# Refining an antibody against a MafI family immunity protein

The target is a MafI family immunity protein from a viral metagenome, possibly a single domain of it.

Target sequence: MKVTNTDLLKNRYKYSIDILEQNIVENHLDEKILLATQKLTPEFCVKYILDLDIEGGGEESYIFDVCYILGFQKHITEKELMDLIST

The binder is an antibody Fv, the paired heavy-chain and light-chain variable domains.

Starting sequences: VH: EVQLVQSGAEVKKPGSSVKVSCKASGYSIRDDIISWVRQAPGQGLEWMGEITVLFGDTYYAQKFQGRVTITADESTSTAYMELSSLRSEDTAVYYCARMDFWPRTAFDYWGQGTLVTVSS VL: NFMLTQPHSVSESPGKTVTISCTRSSGLIRYYHVQWYQQRPGSAPTTVIYRDSNRPSGVPDRFSGSIDSSSNSASLTISGLKTEDEADYYCQSYDSSSNARVFGGGTKLTVL

The site combines helices and loops. The target's helices offer nonpolar surface at I33, A36, V66, L70 and F72, while its loops carry basic R12 and K74 and acidic E59, E60 and D65. Numbering is sequential along each chain rather than by an antibody scheme.

All structures and binding outcomes here are computer predictions, judged by a model's interface score rather than measured. Each step is compared with the reference, the best design so far.

## Step 1: heavy-chain F to Y at position 55; light-chain Y to R at position 50 and N to Y at position 99

This variant is predicted to bind far worse and is dropped. In the reference, heavy-chain F55 lies against target R12, light-chain framework residue Y50 grazes target E59, and light-chain N99 hydrogen-bonds to target K74. The variant cannot be placed reliably, so the cause is unresolved.

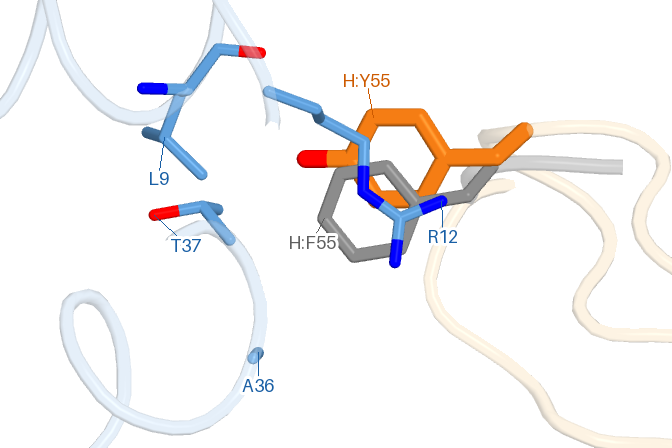
Heavy-chain F to Y at position 55, overlaid on the reference pose, with the old side chain gray, the new one orange and target L9, R12, A36 and T37 blue. These views use one predicted model apiece and draw its polar contacts as dashes; some don't hold up in repeat predictions, and the text doesn't count them.

## Step 2: heavy-chain L to F at position 54

The replacement is predicted to be tolerated, without enough benefit to be kept. Neither side chain at this CDR-H2 position steadily touches the target, although neighboring heavy-chain F55 gains contact with target A36.

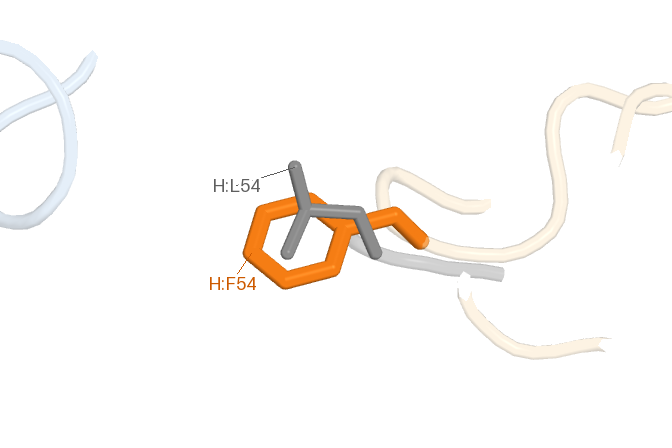
Heavy-chain L to F at position 54, with no target residue near enough to draw.

## Step 3: heavy-chain F to L at position 101; light-chain Y to R at position 31 and R to A at position 51

The combination is far inferior by the score, and the reference stands. Heavy-chain F101 normally covers target A36 and F72, and light-chain Y31 rests on target V66, E78 and M82. Light-chain R51 forms a salt bridge with target D65 and a hydrogen bond to the target's Y62 backbone, neither of which alanine's side chain can supply. With no dependable new pose, the blame cannot be divided.

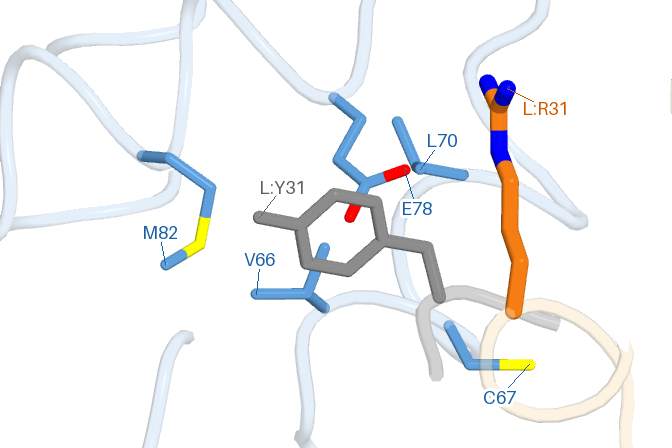
Light-chain Y to R at position 31, with target V66, C67, L70, E78 and M82.

## Step 4: heavy-chain D to R at position 31; light-chain D to A at position 52 and Y to F at position 94

These replacements are predicted to weaken binding greatly and are discarded. Neither aspartate has a steady target contact, whereas light-chain Y94 hydrogen-bonds to target K74. The new pose is uncertain. Losing the tyrosine hydroxyl may matter, but so may the shift toward positive charge.

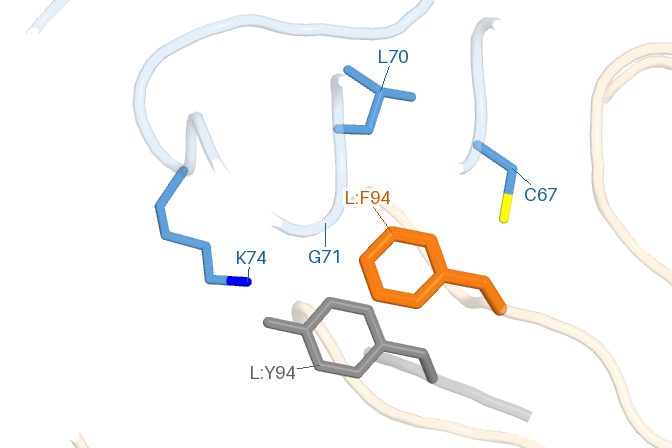
Light-chain Y to F at position 94, with target C67, L70, G71 and K74.

## Step 5: heavy-chain F to L at position 101

Predicted binding is about unchanged, so the reference remains. In CDR-H3, the ring's packing on target A36 and F72 gives way to faint contact with target Y68 and F72, while light-chain Y50 settles against target E59. The ring appears dispensable, suggesting that the loss in step 3 involves the light-chain replacements.

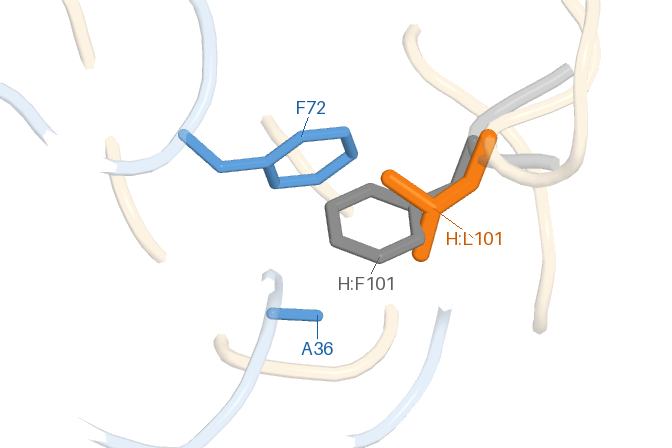
Heavy-chain F to L at position 101, with target A36 and F72.

## Step 6: heavy-chain F to L at position 101; light-chain S to P at position 96 and N to R at position 99

This set is predicted to destabilize the complex and is dropped. In the reference's CDR-L3, S96 brushes target L70 and N99 bonds to target K74; the variant has no trustworthy pose. Since the leucine alone is neutral by the score, suspicion falls on proline constraining the loop or arginine repelling the target's lysine.

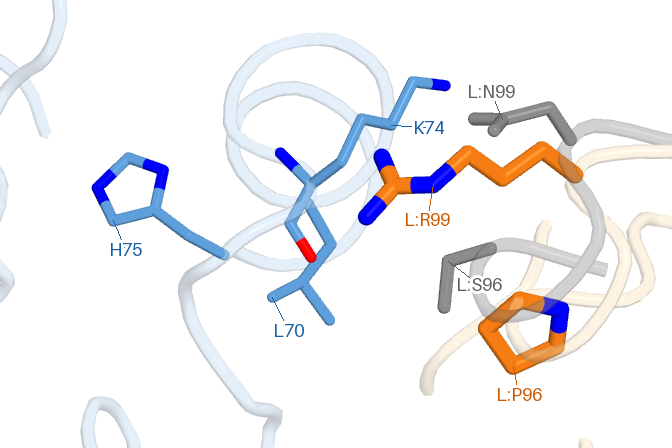
Light-chain N to R at position 99 and S to P at position 96, overlaid on the reference pose, with target L70, K74 and H75.

## Step 7: heavy-chain D to N at position 57; light-chain H to Y at position 33

The pair is predicted to be highly damaging and is not kept. Heavy-chain D57 forms a salt bridge with target R12, and light-chain H33 hydrogen-bonds to target D65 while touching target C67. Asparagine removes the charge and tyrosine adds bulk. Either could hurt, but no reliable pose shows which.

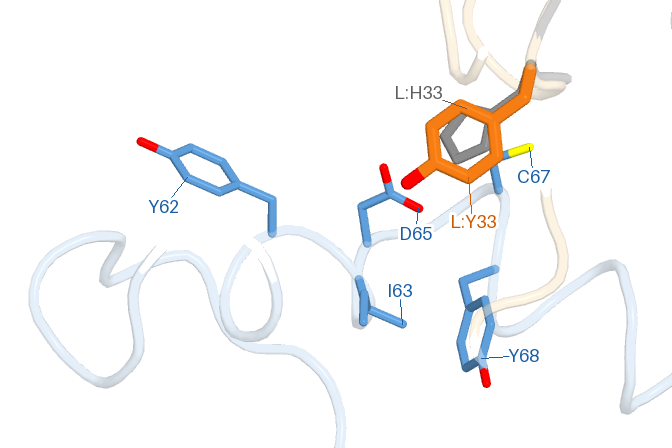
Light-chain H to Y at position 33, overlaid on the reference pose, with target Y62, I63, D65, C67 and Y68.

## Step 8: heavy-chain F to M at position 101

Methionine is about level with the reference by the score and is not adopted. It only skims target A36, Y68 and F72, replacing the ring's firmer packing, while light-chain Y94 gains contact with target G71. Again, another hydrophobic side chain seems to suffice.

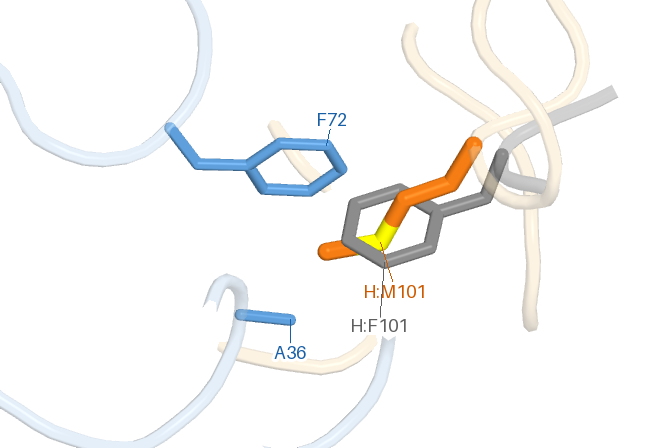
Heavy-chain F to M at position 101, with target A36 and F72.

## Step 9: heavy-chain F to M at position 101 and W to E at position 102

Binding is predicted to weaken sharply, leaving the reference in place. Heavy-chain W102 lies across target K32, I33 and A36, and the variant finds no convincing pose. Comparison with step 8 points to the glutamate, probably because a smaller, charged side chain cannot cover this largely nonpolar patch.

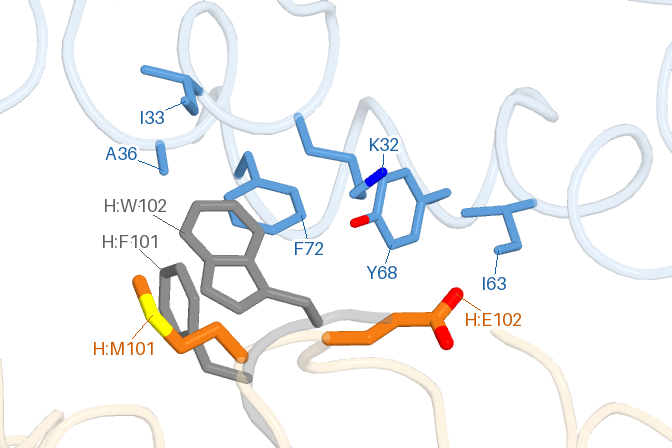
Heavy-chain W to E at position 102 and F to M at position 101, overlaid on the reference pose, with target K32, I33, A36, I63, Y68 and F72.

## Step 10: heavy-chain F to K at position 101; light-chain L to N at position 28 and R to K at position 51

The result is far inferior by the score and is set aside. Light-chain L28 only grazes target E78. Heavy-chain K101 brings charge where phenylalanine meets nonpolar target A36 and F72, and light-chain K51 may not reproduce arginine's bonds to target Y62 and D65. Without a settled pose, both explanations remain conjecture.

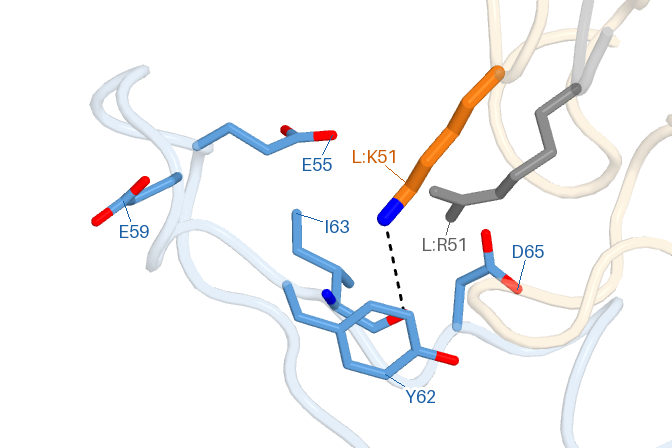
Light-chain R to K at position 51, with target E55, E59, Y62, I63 and D65.

## Step 11: light-chain R to E at position 51

This variant is predicted to bind worse, so arginine stays. The replacement puts a negative charge in CDR-L2 where arginine pairs with target D65. The new contacts are uncertain, but repulsion from this acidic loop is a plausible cause.

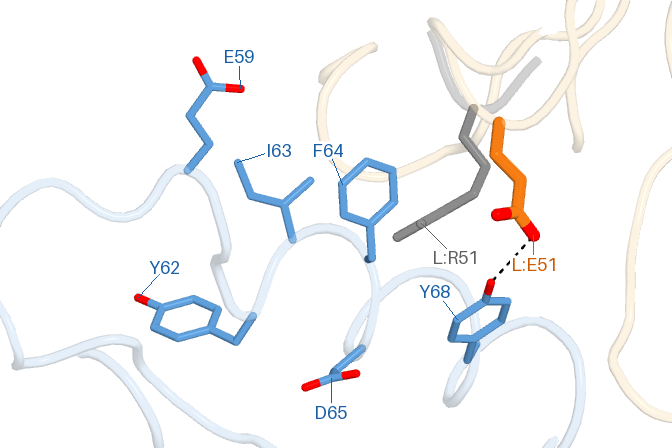
Light-chain R to E at position 51, with target E59, Y62, I63, F64, D65 and Y68.

## Step 12: heavy-chain F to E at position 55

Glutamate is predicted to destabilize the complex severely and is rejected. Phenylalanine rests against target R12, and although an acid could in principle pair with that arginine, no reliable pose emerges. A broad ring may matter more here than an opposite charge.

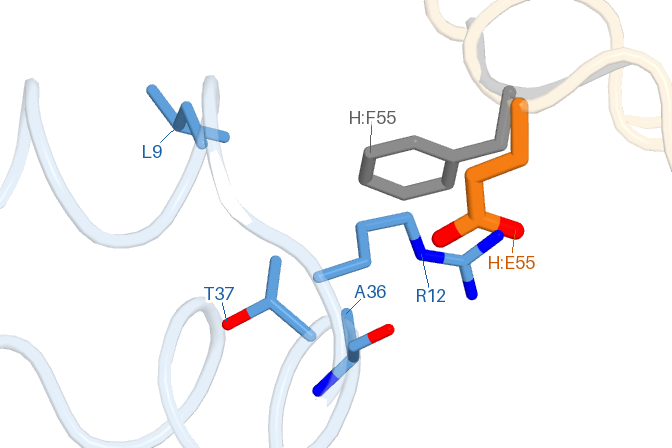
Heavy-chain F to E at position 55, overlaid on the reference pose, with target L9, R12, A36 and T37.

## Step 13: heavy-chain L to F at position 54; light-chain L to N at position 28 and N to H at position 99

The trio is superior by the score and becomes the reference. Heavy-chain position 54 still has no steady target contact, and light-chain position 28 still brushes target E78. Light-chain H99 keeps the packing against target K74 but loses the hydrogen bond. These contacts do not explain the gain, and no single replacement can be credited.

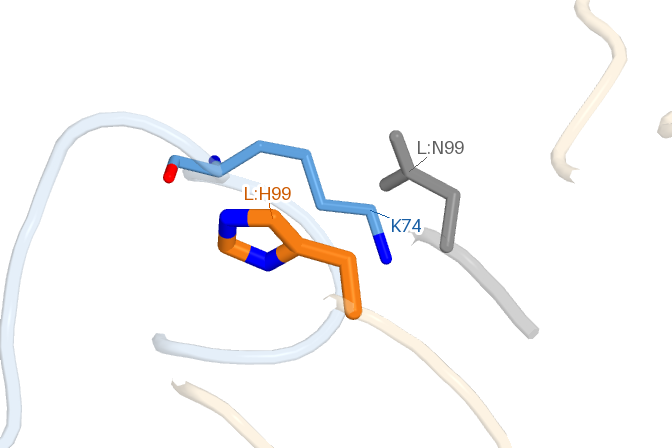
Light-chain N to H at position 99, with target K74.

## Step 14: heavy-chain D to S at position 57; light-chain Y to N at position 32 and N to M at position 54

Together these are predicted to be very damaging, and none is kept. In the reference, heavy-chain D57 pairs with target R12, light-chain Y32 lies on target L70 and hydrogen-bonds to target E78, and light-chain N54 skims target G57. The variant cannot be placed with confidence. As in step 7, losing the salt bridge is a possible cause, but is not isolated.

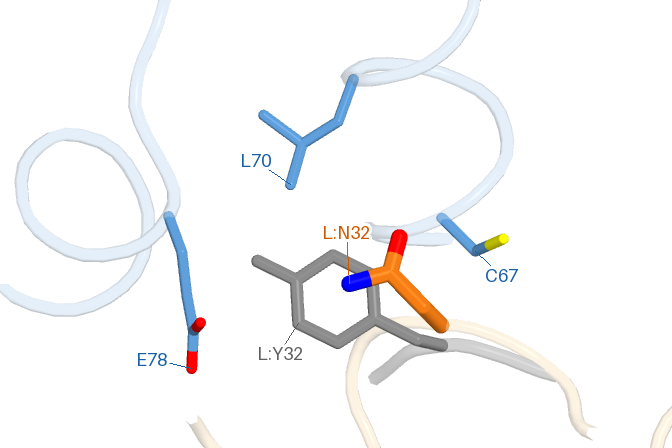
Light-chain Y to N at position 32, overlaid on the reference pose, with target C67, L70 and E78.

## Step 15: heavy-chain P to R at position 103

Arginine is predicted to strengthen binding and is carried forward. Like the proline, it sits against target E60 and Y62, but it adds a salt bridge to target E60 and hydrogen bonds to the backbone of target E59 and E60. A long, positive hydrogen-bond donor in CDR-H3 appears well suited to this acidic loop.

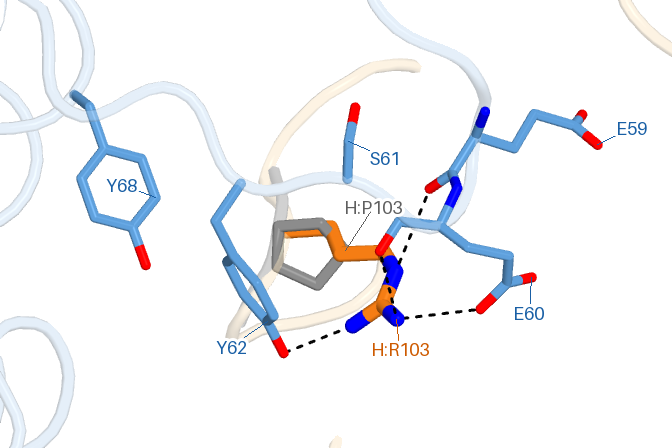
Heavy-chain P to R at position 103, with target E59, E60, S61, Y62 and Y68.

## Step 16: heavy-chain T to E at position 52 and F to W at position 55

This CDR-H2 pair is predicted to be advantageous and joins the reference. Where threonine has no steady contact, E52 forms a salt bridge with target K74. W55 preserves the packing on target R12 and hydrogen-bonds to the backbone of target A36, presumably through its indole NH. Either replacement, or both, could account for the gain.

Elsewhere, heavy-chain R103 gains a backbone partner in target S61, and light-chain Y32 and Y94 now touch target C67. Hydrogen bonds are lost from light-chain R51 to target G58 and from light-chain Y94 to target K74.

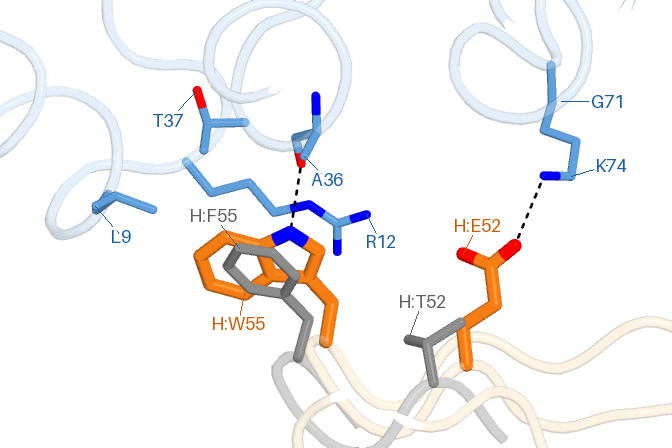
Heavy-chain F to W at position 55 and T to E at position 52, with target L9, R12, A36, T37, G71 and K74.

## The resulting design

The best design, from step 16, is predicted to bind far better than the start, with a confidently modelled interface. It carries heavy-chain E52, F54, W55 and R103 and light-chain N28 and H99.

Final sequences: VH: EVQLVQSGAEVKKPGSSVKVSCKASGYSIRDDIISWVRQAPGQGLEWMGEIEVFWGDTYYAQKFQGRVTITADESTSTAYMELSSLRSEDTAVYYCARMDFWRRTAFDYWGQGTLVTVSS VL: NFMLTQPHSVSESPGKTVTISCTRSSGNIRYYHVQWYQQRPGSAPTTVIYRDSNRPSGVPDRFSGSIDSSSNSASLTISGLKTEDEADYYCQSYDSSSHARVFGGGTKLTVL

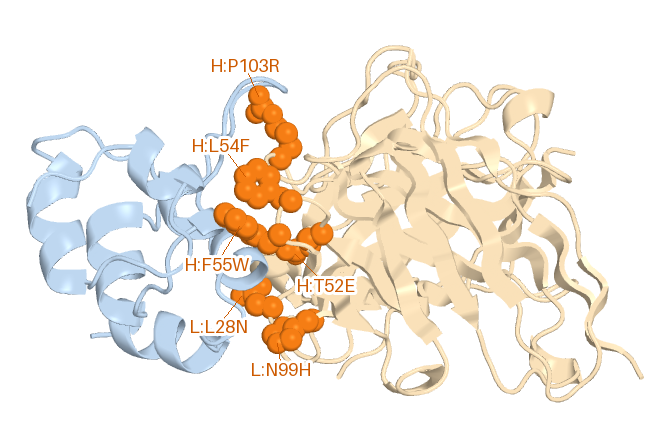
The final complex, with the target pale blue, the binder pale orange and the changed side chains as orange spheres.

## What this target wants from a binder

The predictions favor hydrophobic cover on the target's helices. Heavy-chain W102 lies over target I33 and A36, and light-chain Y31 and Y32 cover target V66, L70 and M82. Heavy-chain position 101 accepts phenylalanine, leucine or methionine, while heavy-chain position 55 appears to suit phenylalanine or tryptophan against target R12.

Around this packing, they favor complementary charges: arginine at heavy-chain 103 and light-chain 51 toward the acidic loop, and heavy-chain E52 and D57 opposite target K74 and R12, though neither acid is tested alone. In the final model both arginines hold the target through backbone hydrogen bonds and packing, so charge is probably only part of their value.

The predictions argue against glutamate at heavy-chain 55 or 102 and at light-chain 51. A nearby positive charge on the target does not seem to justify trading a well-packed ring for an acid.